Engineer: The binder covers a surface of methylmalonyl-CoA epimerase where hydrophobic side chains lie among charged and polar loops. It is a 94-residue minibinder.

The target sequence is: MIKKVHHIAVVVKDLDEALQLYDNLFGAKPSKIETLPEQGVKAALLPMAEGGEIELLEPIDPQGGVAKFLESKGEGIHHVCLETDNVDQELCTLADKGVQLIDKQGRPGLAGKVGFVHPKSTKGVLFELAQKV

The starting binder is: SEEIRAVMIEVARRINRMMDEGKSSQEIFDAVAAYAREALKDLDVEIEAELEEDEEDPDYSVYRFTVRSDEGIYRLANARGYTIFSNSNGSISR

The predicted pose of the binder on its target:
Amino acid sequence: MIKKVHHIAVVVKDLDEALQLYDNLFGAKPSKIETLPEQGVKAALLPMAEGGEIELLEPIDPQGGVAKFLESKGEGIHHVCLETDNVDQELCTLADKGVQLIDKQGRPGLAGKVGFVHPKSTKGVLFELAQKV
Amino acid sequence: SEEIRAVMIEVARRINRMMDEGKSSQEIFDAVAAYAREALKDLDVEIEAELEEDEEDPDYSVYRFTVRSDEGIYRLANARGYTIFSNSNGSISR
């Protein structure tokens, strides 16, 4: 069961500039800024007052997936994360409907157990499913 | 282990580089699978590799690698510049 939008990730060219912009426009402030070498990014988490968060991603590895996204699509929404009770069950259900998956089964991620759905079947939106563990 | 994580990161980087070079999905898969097996040959691990090829658009092909060790399971999935890196037992990733 899809419960809520967990976060929206946005790719930006310059994290510091984007943080100033989002603070100025929306009063959104980071609760955490970290470098994630395995993902080739520097990330900031911007929590919303009533739940949900914006995740800002600046690529730092030119060969990483986020850098390739920035090159081909420019700045903008990278993925939408949906919280679910059971990632493996949701992935299985999507596969039975003929949806192409990036992850066939859940794996460890920041939000718990996670899995990504291929954007080909979803109008070009990269969806992440997350299960709190 | 850090060695397995480093190899998985390099697999993803090689996939993306070879896409930039115009290599076919099969050429990319064969090359990075061979790299992963050689790089981890001295570790007691099982490597499972899969290519789900998109015949109409190679950028939509999905490359999956799973490394199983006595310490845990590491997974990588890569598609169309949507490489969401990383997985390691007990590690946090996006």

Analyst: Every structure here is a computed model of the two proteins together, so each outcome is a prediction rather than a measurement. Each design mutates the incumbent, the best binder so far, and is compared with it.

Engineer: What comes of arginine 13 to histidine with arginine 94 to tryptophan?

Analyst: Binder Arg13 forms a salt bridge with target Asp61, while Arg94 only grazes the target. The design ranks lower, with no reliable pose. Shorter, mostly neutral histidine may pair less well with aspartate, though either mutation could be responsible.

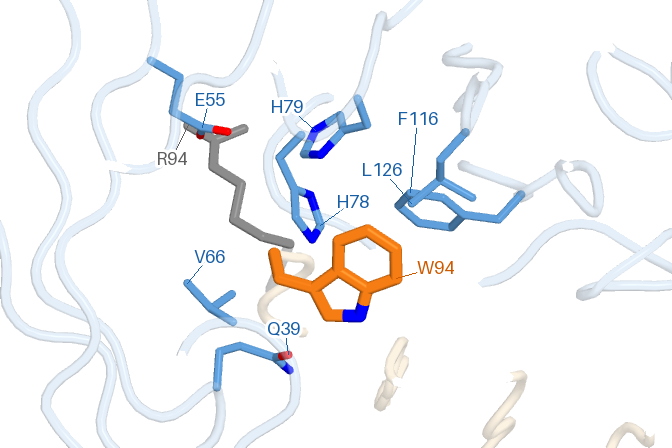
Arginine 94 to tryptophan with target Gln39, Val66 and His78, showing the old side chain in gray, the new in orange and target residues in blue. Only one of the repeated predictions is pictured each time, with dashes for its possible hydrogen bonds; the description keeps to bonds found in a majority of the models.

Engineer: And isoleucine 9 to tyrosine, glutamate 50 to tryptophan and arginine 94 to glutamine?

Analyst: Ile9 rests against target Glu38, Glu50 pairs with target Lys104, and Arg94 is peripheral. The modelled interface deteriorates, leaving the binder's placement uncertain. The bulky rings may be hard to accommodate.

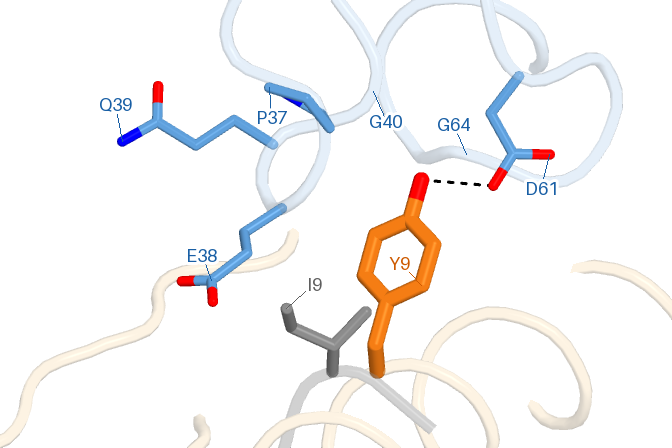
Isoleucine 9 to tyrosine, with target Glu38 and Gln39.

Engineer: What about arginine 5 to lysine, arginine 64 to leucine and isoleucine 84 to threonine?

Analyst: Arg5 pairs with target Glu38, Arg64 hydrogen-bonds to the backbone of target Leu101 and Ile102, and Ile84 leans on target Phe116. This ranks lower and lacks a dependable pose. Leucine's side chain cannot donate hydrogen bonds and threonine offers less hydrophobic surface, so both may contribute.

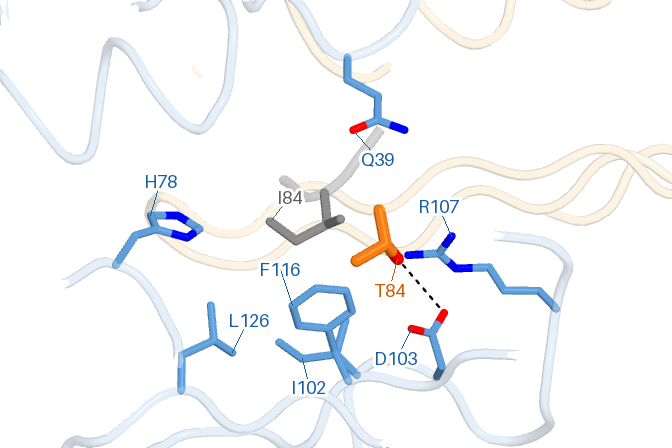
Isoleucine 84 to threonine, with target Ile102 and Phe116.

Engineer: Glutamate 50 to aspartate, phenylalanine 85 to tyrosine and isoleucine 92 to valine?

Analyst: The originals contact target Lys104, Gln39 and the Gly109–Leu110 stretch, respectively. The ranking is about level, so the incumbent stays. Asp50 loses the salt bridge and Tyr85 only brushes target Arg107, while Val92's backbone bonds to target Gln39. Gains and losses may cancel.

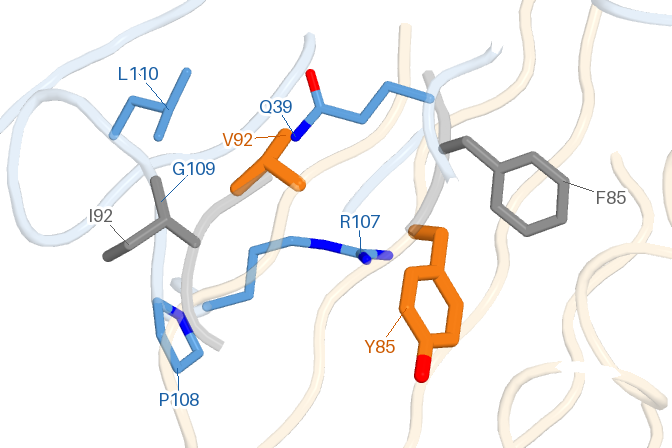
Isoleucine 92 to valine and phenylalanine 85 to tyrosine, with target Gln39, Arg107 and Gly109, the old binder overlaid on the new pose.

Engineer: How do arginine 5 to tyrosine, arginine 75 to asparagine and arginine 94 to threonine fare?

Analyst: Arg5 bridges to target Glu38, Arg75 hydrogen-bonds to target Gln105, and Arg94 makes little contact. The design ranks lower, with no trustworthy contacts to inspect. Losing the charge pair with Glu38 is one possible cause.

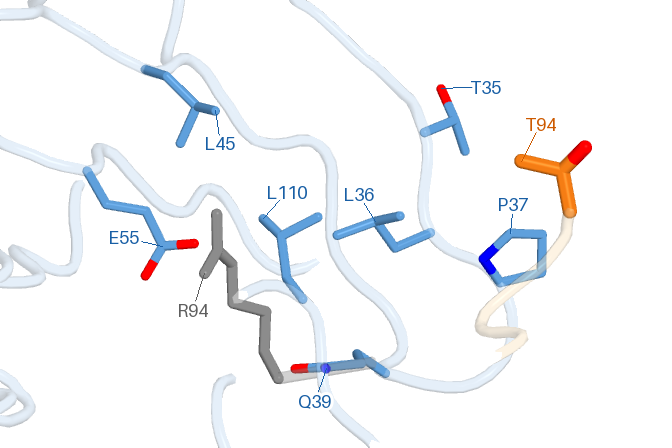
Arginine 94 to threonine, with target Leu36, Gln39 and Leu110, the variant overlaid on the earlier pose.

Engineer: And isoleucine 9 to valine, arginine 75 to valine and asparagine 87 to glutamate?

Analyst: Ile9 touches target Glu38, Arg75 target Gln105, and Asn87 target Arg107 and Pro108. The rank hardly moves, and nothing is kept. Val9 still reaches Glu38, Val75 meets Arg107, and Glu87 just skims Pro108. New packing by binder Tyr82 and Ile84 may offset the loss of Arg5's salt bridge.

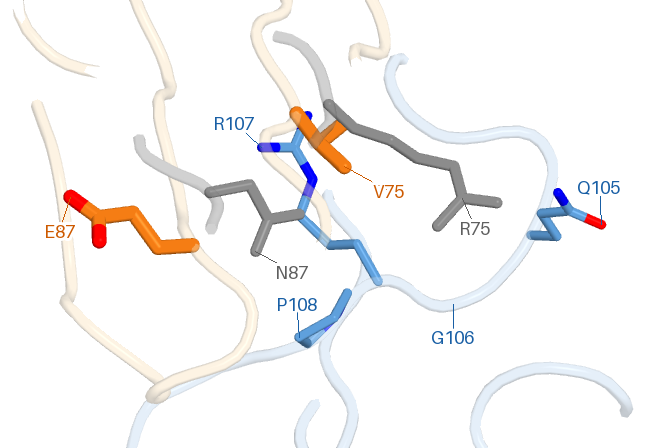
Arginine 75 to valine and asparagine 87 to glutamate, with target Gln105, Arg107 and Pro108.

Engineer: Arginine 64 to threonine with threonine 83 to serine?

Analyst: Arg64 bonds to the target's backbone, whereas Thr83 grazes target Gly65. The modelled interface deteriorates and no clear pose emerges. Threonine is probably too short to replace arginine's hydrogen bonds.

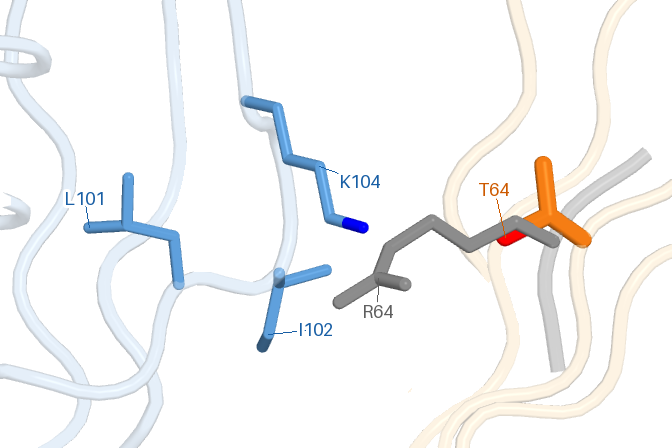
Arginine 64 to threonine, with target Leu101, Ile102 and Lys104.

Engineer: What about glutamate 50 to aspartate with serine 93 to phenylalanine?

Analyst: Glu50 pairs with target Lys104, and Ser93 brushes target Gln39. The result is roughly a tie, leaving the incumbent in place. Phe93 lies against target Gln39, Gly40, Asp61 and Gly64, but binder positions 5 and 50 lose their salt bridges, perhaps cancelling that gain.

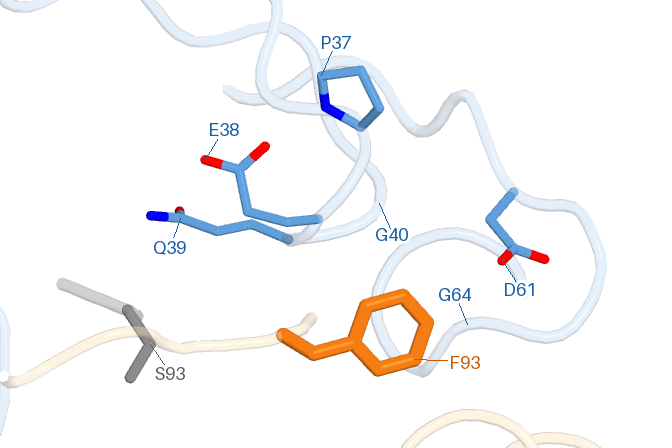
Serine 93 to phenylalanine, with target Gln39, Gly40, Asp61 and Gly64, the old binder overlaid on the new pose.

Engineer: Isoleucine 9 to arginine, arginine 64 to alanine and serine 86 to alanine?

Analyst: Ile9 meets target Glu38, Arg64 holds the target's backbone, and Ser86 skims target Arg107 and Pro108. This design ranks lower, its placement unresolved. Stripping away Arg64's hydrogen-bond donors is a plausible reason.

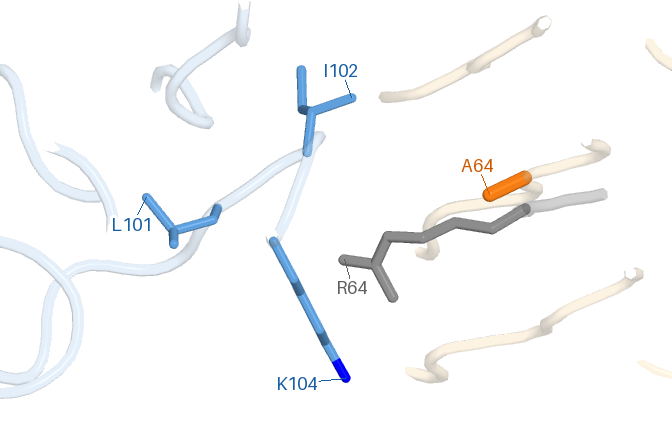
Arginine 64 to alanine, with target Leu101, Ile102 and Lys104.

Engineer: And arginine 64 to tyrosine with arginine 94 to threonine?

Analyst: Besides its hydrogen bonds, Arg64 lies along target Lys104, while Arg94 hardly engages. The modelled interface deteriorates, without a credible pose. Tyrosine is long, but probably cannot mimic arginine's flexible reach and multiple donors.

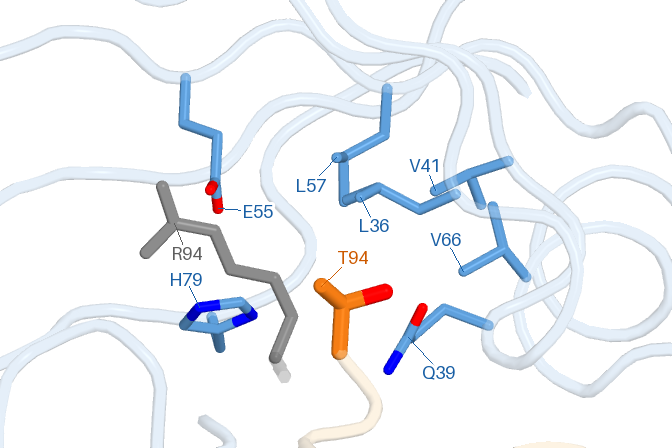
Arginine 94 to threonine, with target Leu36, Gln39 and Val41.

Engineer: What happens with alanine 12 to leucine and alanine 79 to leucine?

Analyst: Ala12, in the first helix, has no stable target contact, and Ala79, on a strand, touches target Ile102. The modelled interface improves, making this the incumbent. Leu79 keeps Ile102 and reaches target His118 and Pro119, while binder Glu52 gains a hydrogen bond to target Gln100. Leu79 probably fills spare space, though Leu12, still without steady contact, could help indirectly.

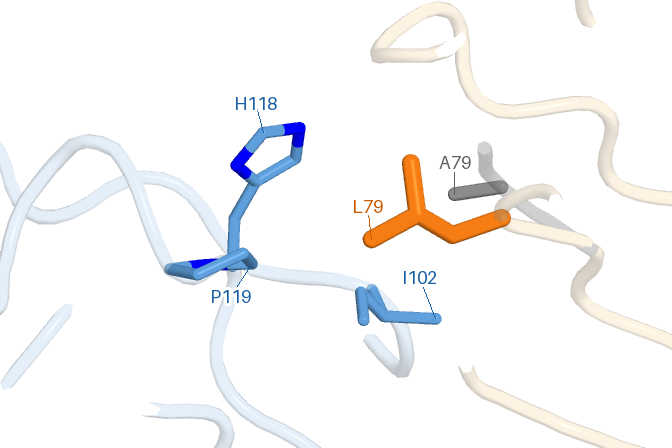
Alanine 79 to leucine, with target Ile102, His118 and Pro119.

Engineer: Isoleucine 9 to arginine, arginine 64 to lysine and leucine 79 to proline?

Analyst: Ile9 contacts target Glu38, Arg64 the target's backbone, and Leu79 target Ile102, His118 and Pro119. The design ranks far lower and cannot be placed reliably. Proline may distort the strand as well as surrender packing, but its effect is not isolated.

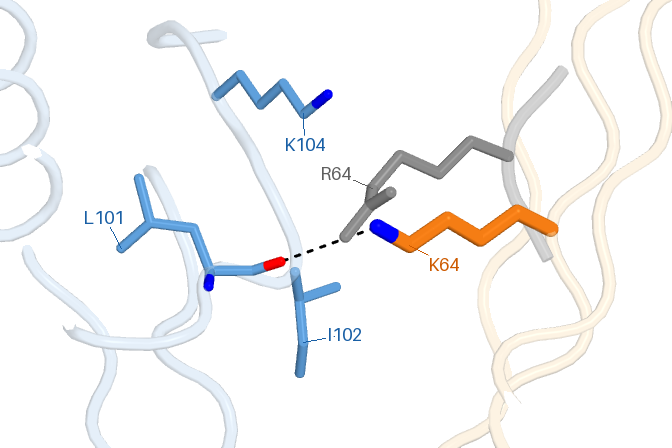
Arginine 64 to lysine, with target Leu101, Ile102 and Lys104.

Engineer: How about glutamate 71 to aspartate, glycine 72 to glutamate and asparagine 89 to lysine?

Analyst: None of these binder residues steadily touches the target. The design ranks far higher and becomes the incumbent. The replacements make no steady contact either. Elsewhere, binder Arg75 gains a salt bridge to target Asp103, and Glu50 loses its own to target Lys104. Replacing glycine might steady the strand carrying Arg75, but the contacts do not establish the cause.

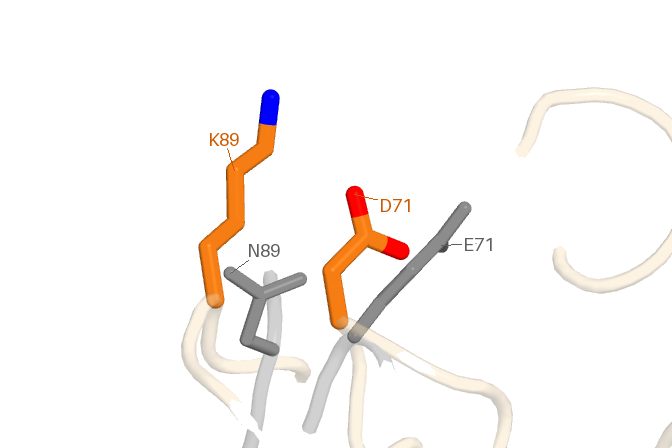
Asparagine 89 to lysine and glutamate 71 to aspartate, with no target residue near enough to draw.

Engineer: Arginine 64 to tyrosine, isoleucine 84 to threonine and serine 86 to phenylalanine?

Analyst: Arg64 still bonds to the target's backbone, Ile84 now nestles among target Ile102, Arg107 and Phe116, and Ser86 hydrogen-bonds to Arg107. The modelled interface deteriorates sharply. Tyr64 rests on Ile102, Thr84 retains only Phe116, and Phe86 covers target Arg107 and Pro108. The rings apparently cannot compensate for lost hydrogen bonds and reduced packing at position 84.

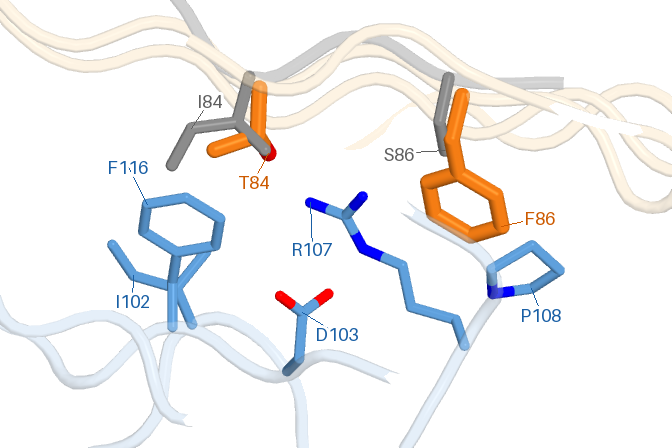
Isoleucine 84 to threonine and serine 86 to phenylalanine, with target Ile102, Arg107, Pro108 and Phe116.

Engineer: And arginine 13 to histidine, aspartate 20 to glutamate and glutamate 52 to lysine?

Analyst: Arg13 pairs with target Asp61, Asp20 with target Lys68, and Glu52 bonds to target Gln100. This ranks far lower. Glu20 preserves its salt bridge, but His13 trades one for a hydrogen bond, and Lys52 scarcely reaches Gln100. Binder Arg75 also loses target Asp103. Those polar losses may add up.

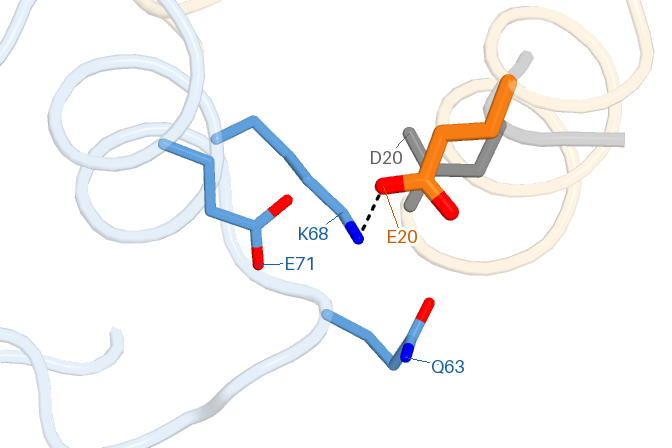
Aspartate 20 to glutamate, with target Gln63, Lys68 and Glu71.

Engineer: What about aspartate 54 to tyrosine with leucine 79 to serine?

Analyst: Asp54 forms a salt bridge with target Lys120, and Leu79 sits against target His118 and Pro119. The modelled interface deteriorates greatly, with no convincing pose. Removing the charge, the hydrophobic bulk or both could explain it.

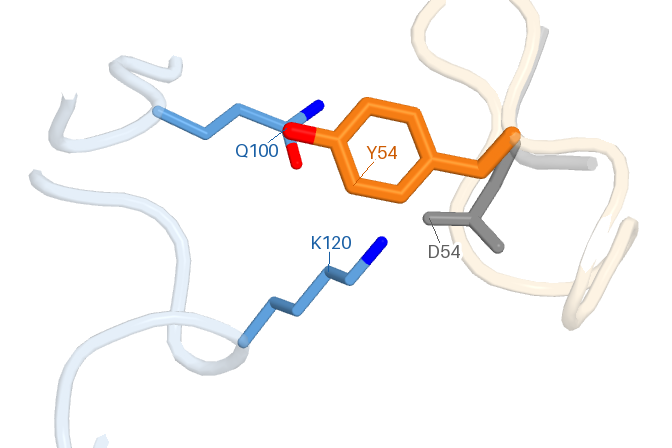
Aspartate 54 to tyrosine, with target Gln100 and Lys120.

Engineer: Which design is best overall?

Analyst: The incumbent carrying Leu12, Asp71, Glu72, Leu79 and Lys89, which ranks far higher than the start and has a confidently predicted interface.

Its sequence is: SEEIRAVMIEVLRRINRMMDEGKSSQEIFDAVAAYAREALKDLDVEIEAELEEDEEDPDYSVYRFTVRSDDEIYRLANLRGYTIFSNSKGSISR

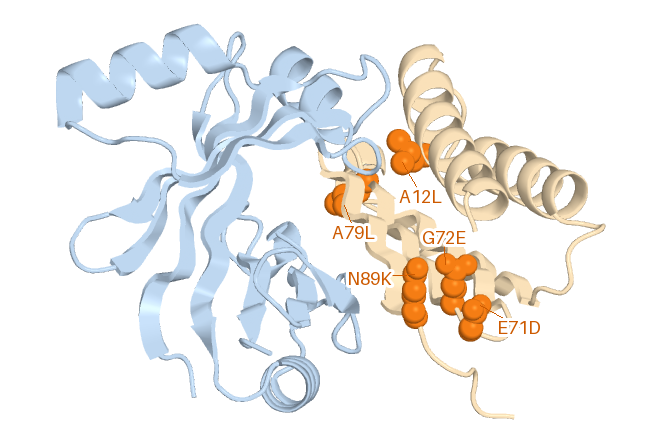
The final complex, with the target pale blue, the binder pale orange and side chains that differ from the start as orange spheres.

Engineer: What does this target want from a binder?

Analyst: The predictions favor hydrophobic side chains on the binder's strands: Leu79 against target His118 and Pro119, Ile84 against target Ile102 and Phe116, and the never-mutated Tyr82 against target Phe69, His78 and Leu126. Around these they favor complementary charges, with binder Arg5, Arg13 and Arg75 facing target Glu38, Asp61 and Asp103, and binder Asp20 and Asp54 facing target Lys68 and Lys120. Binder Glu52, Arg64 and Ser86 supply hydrogen bonds, while Glu50's salt bridge appears dispensable. Away from the contacts, they favor binder Asp71, Glu72 and Lys89 as a set.

They disfavor designs that replace Arg64, or that put histidine at binder position 13, proline or serine at 79, or threonine at 84. Those mutations always come with others, so each warning is an inference.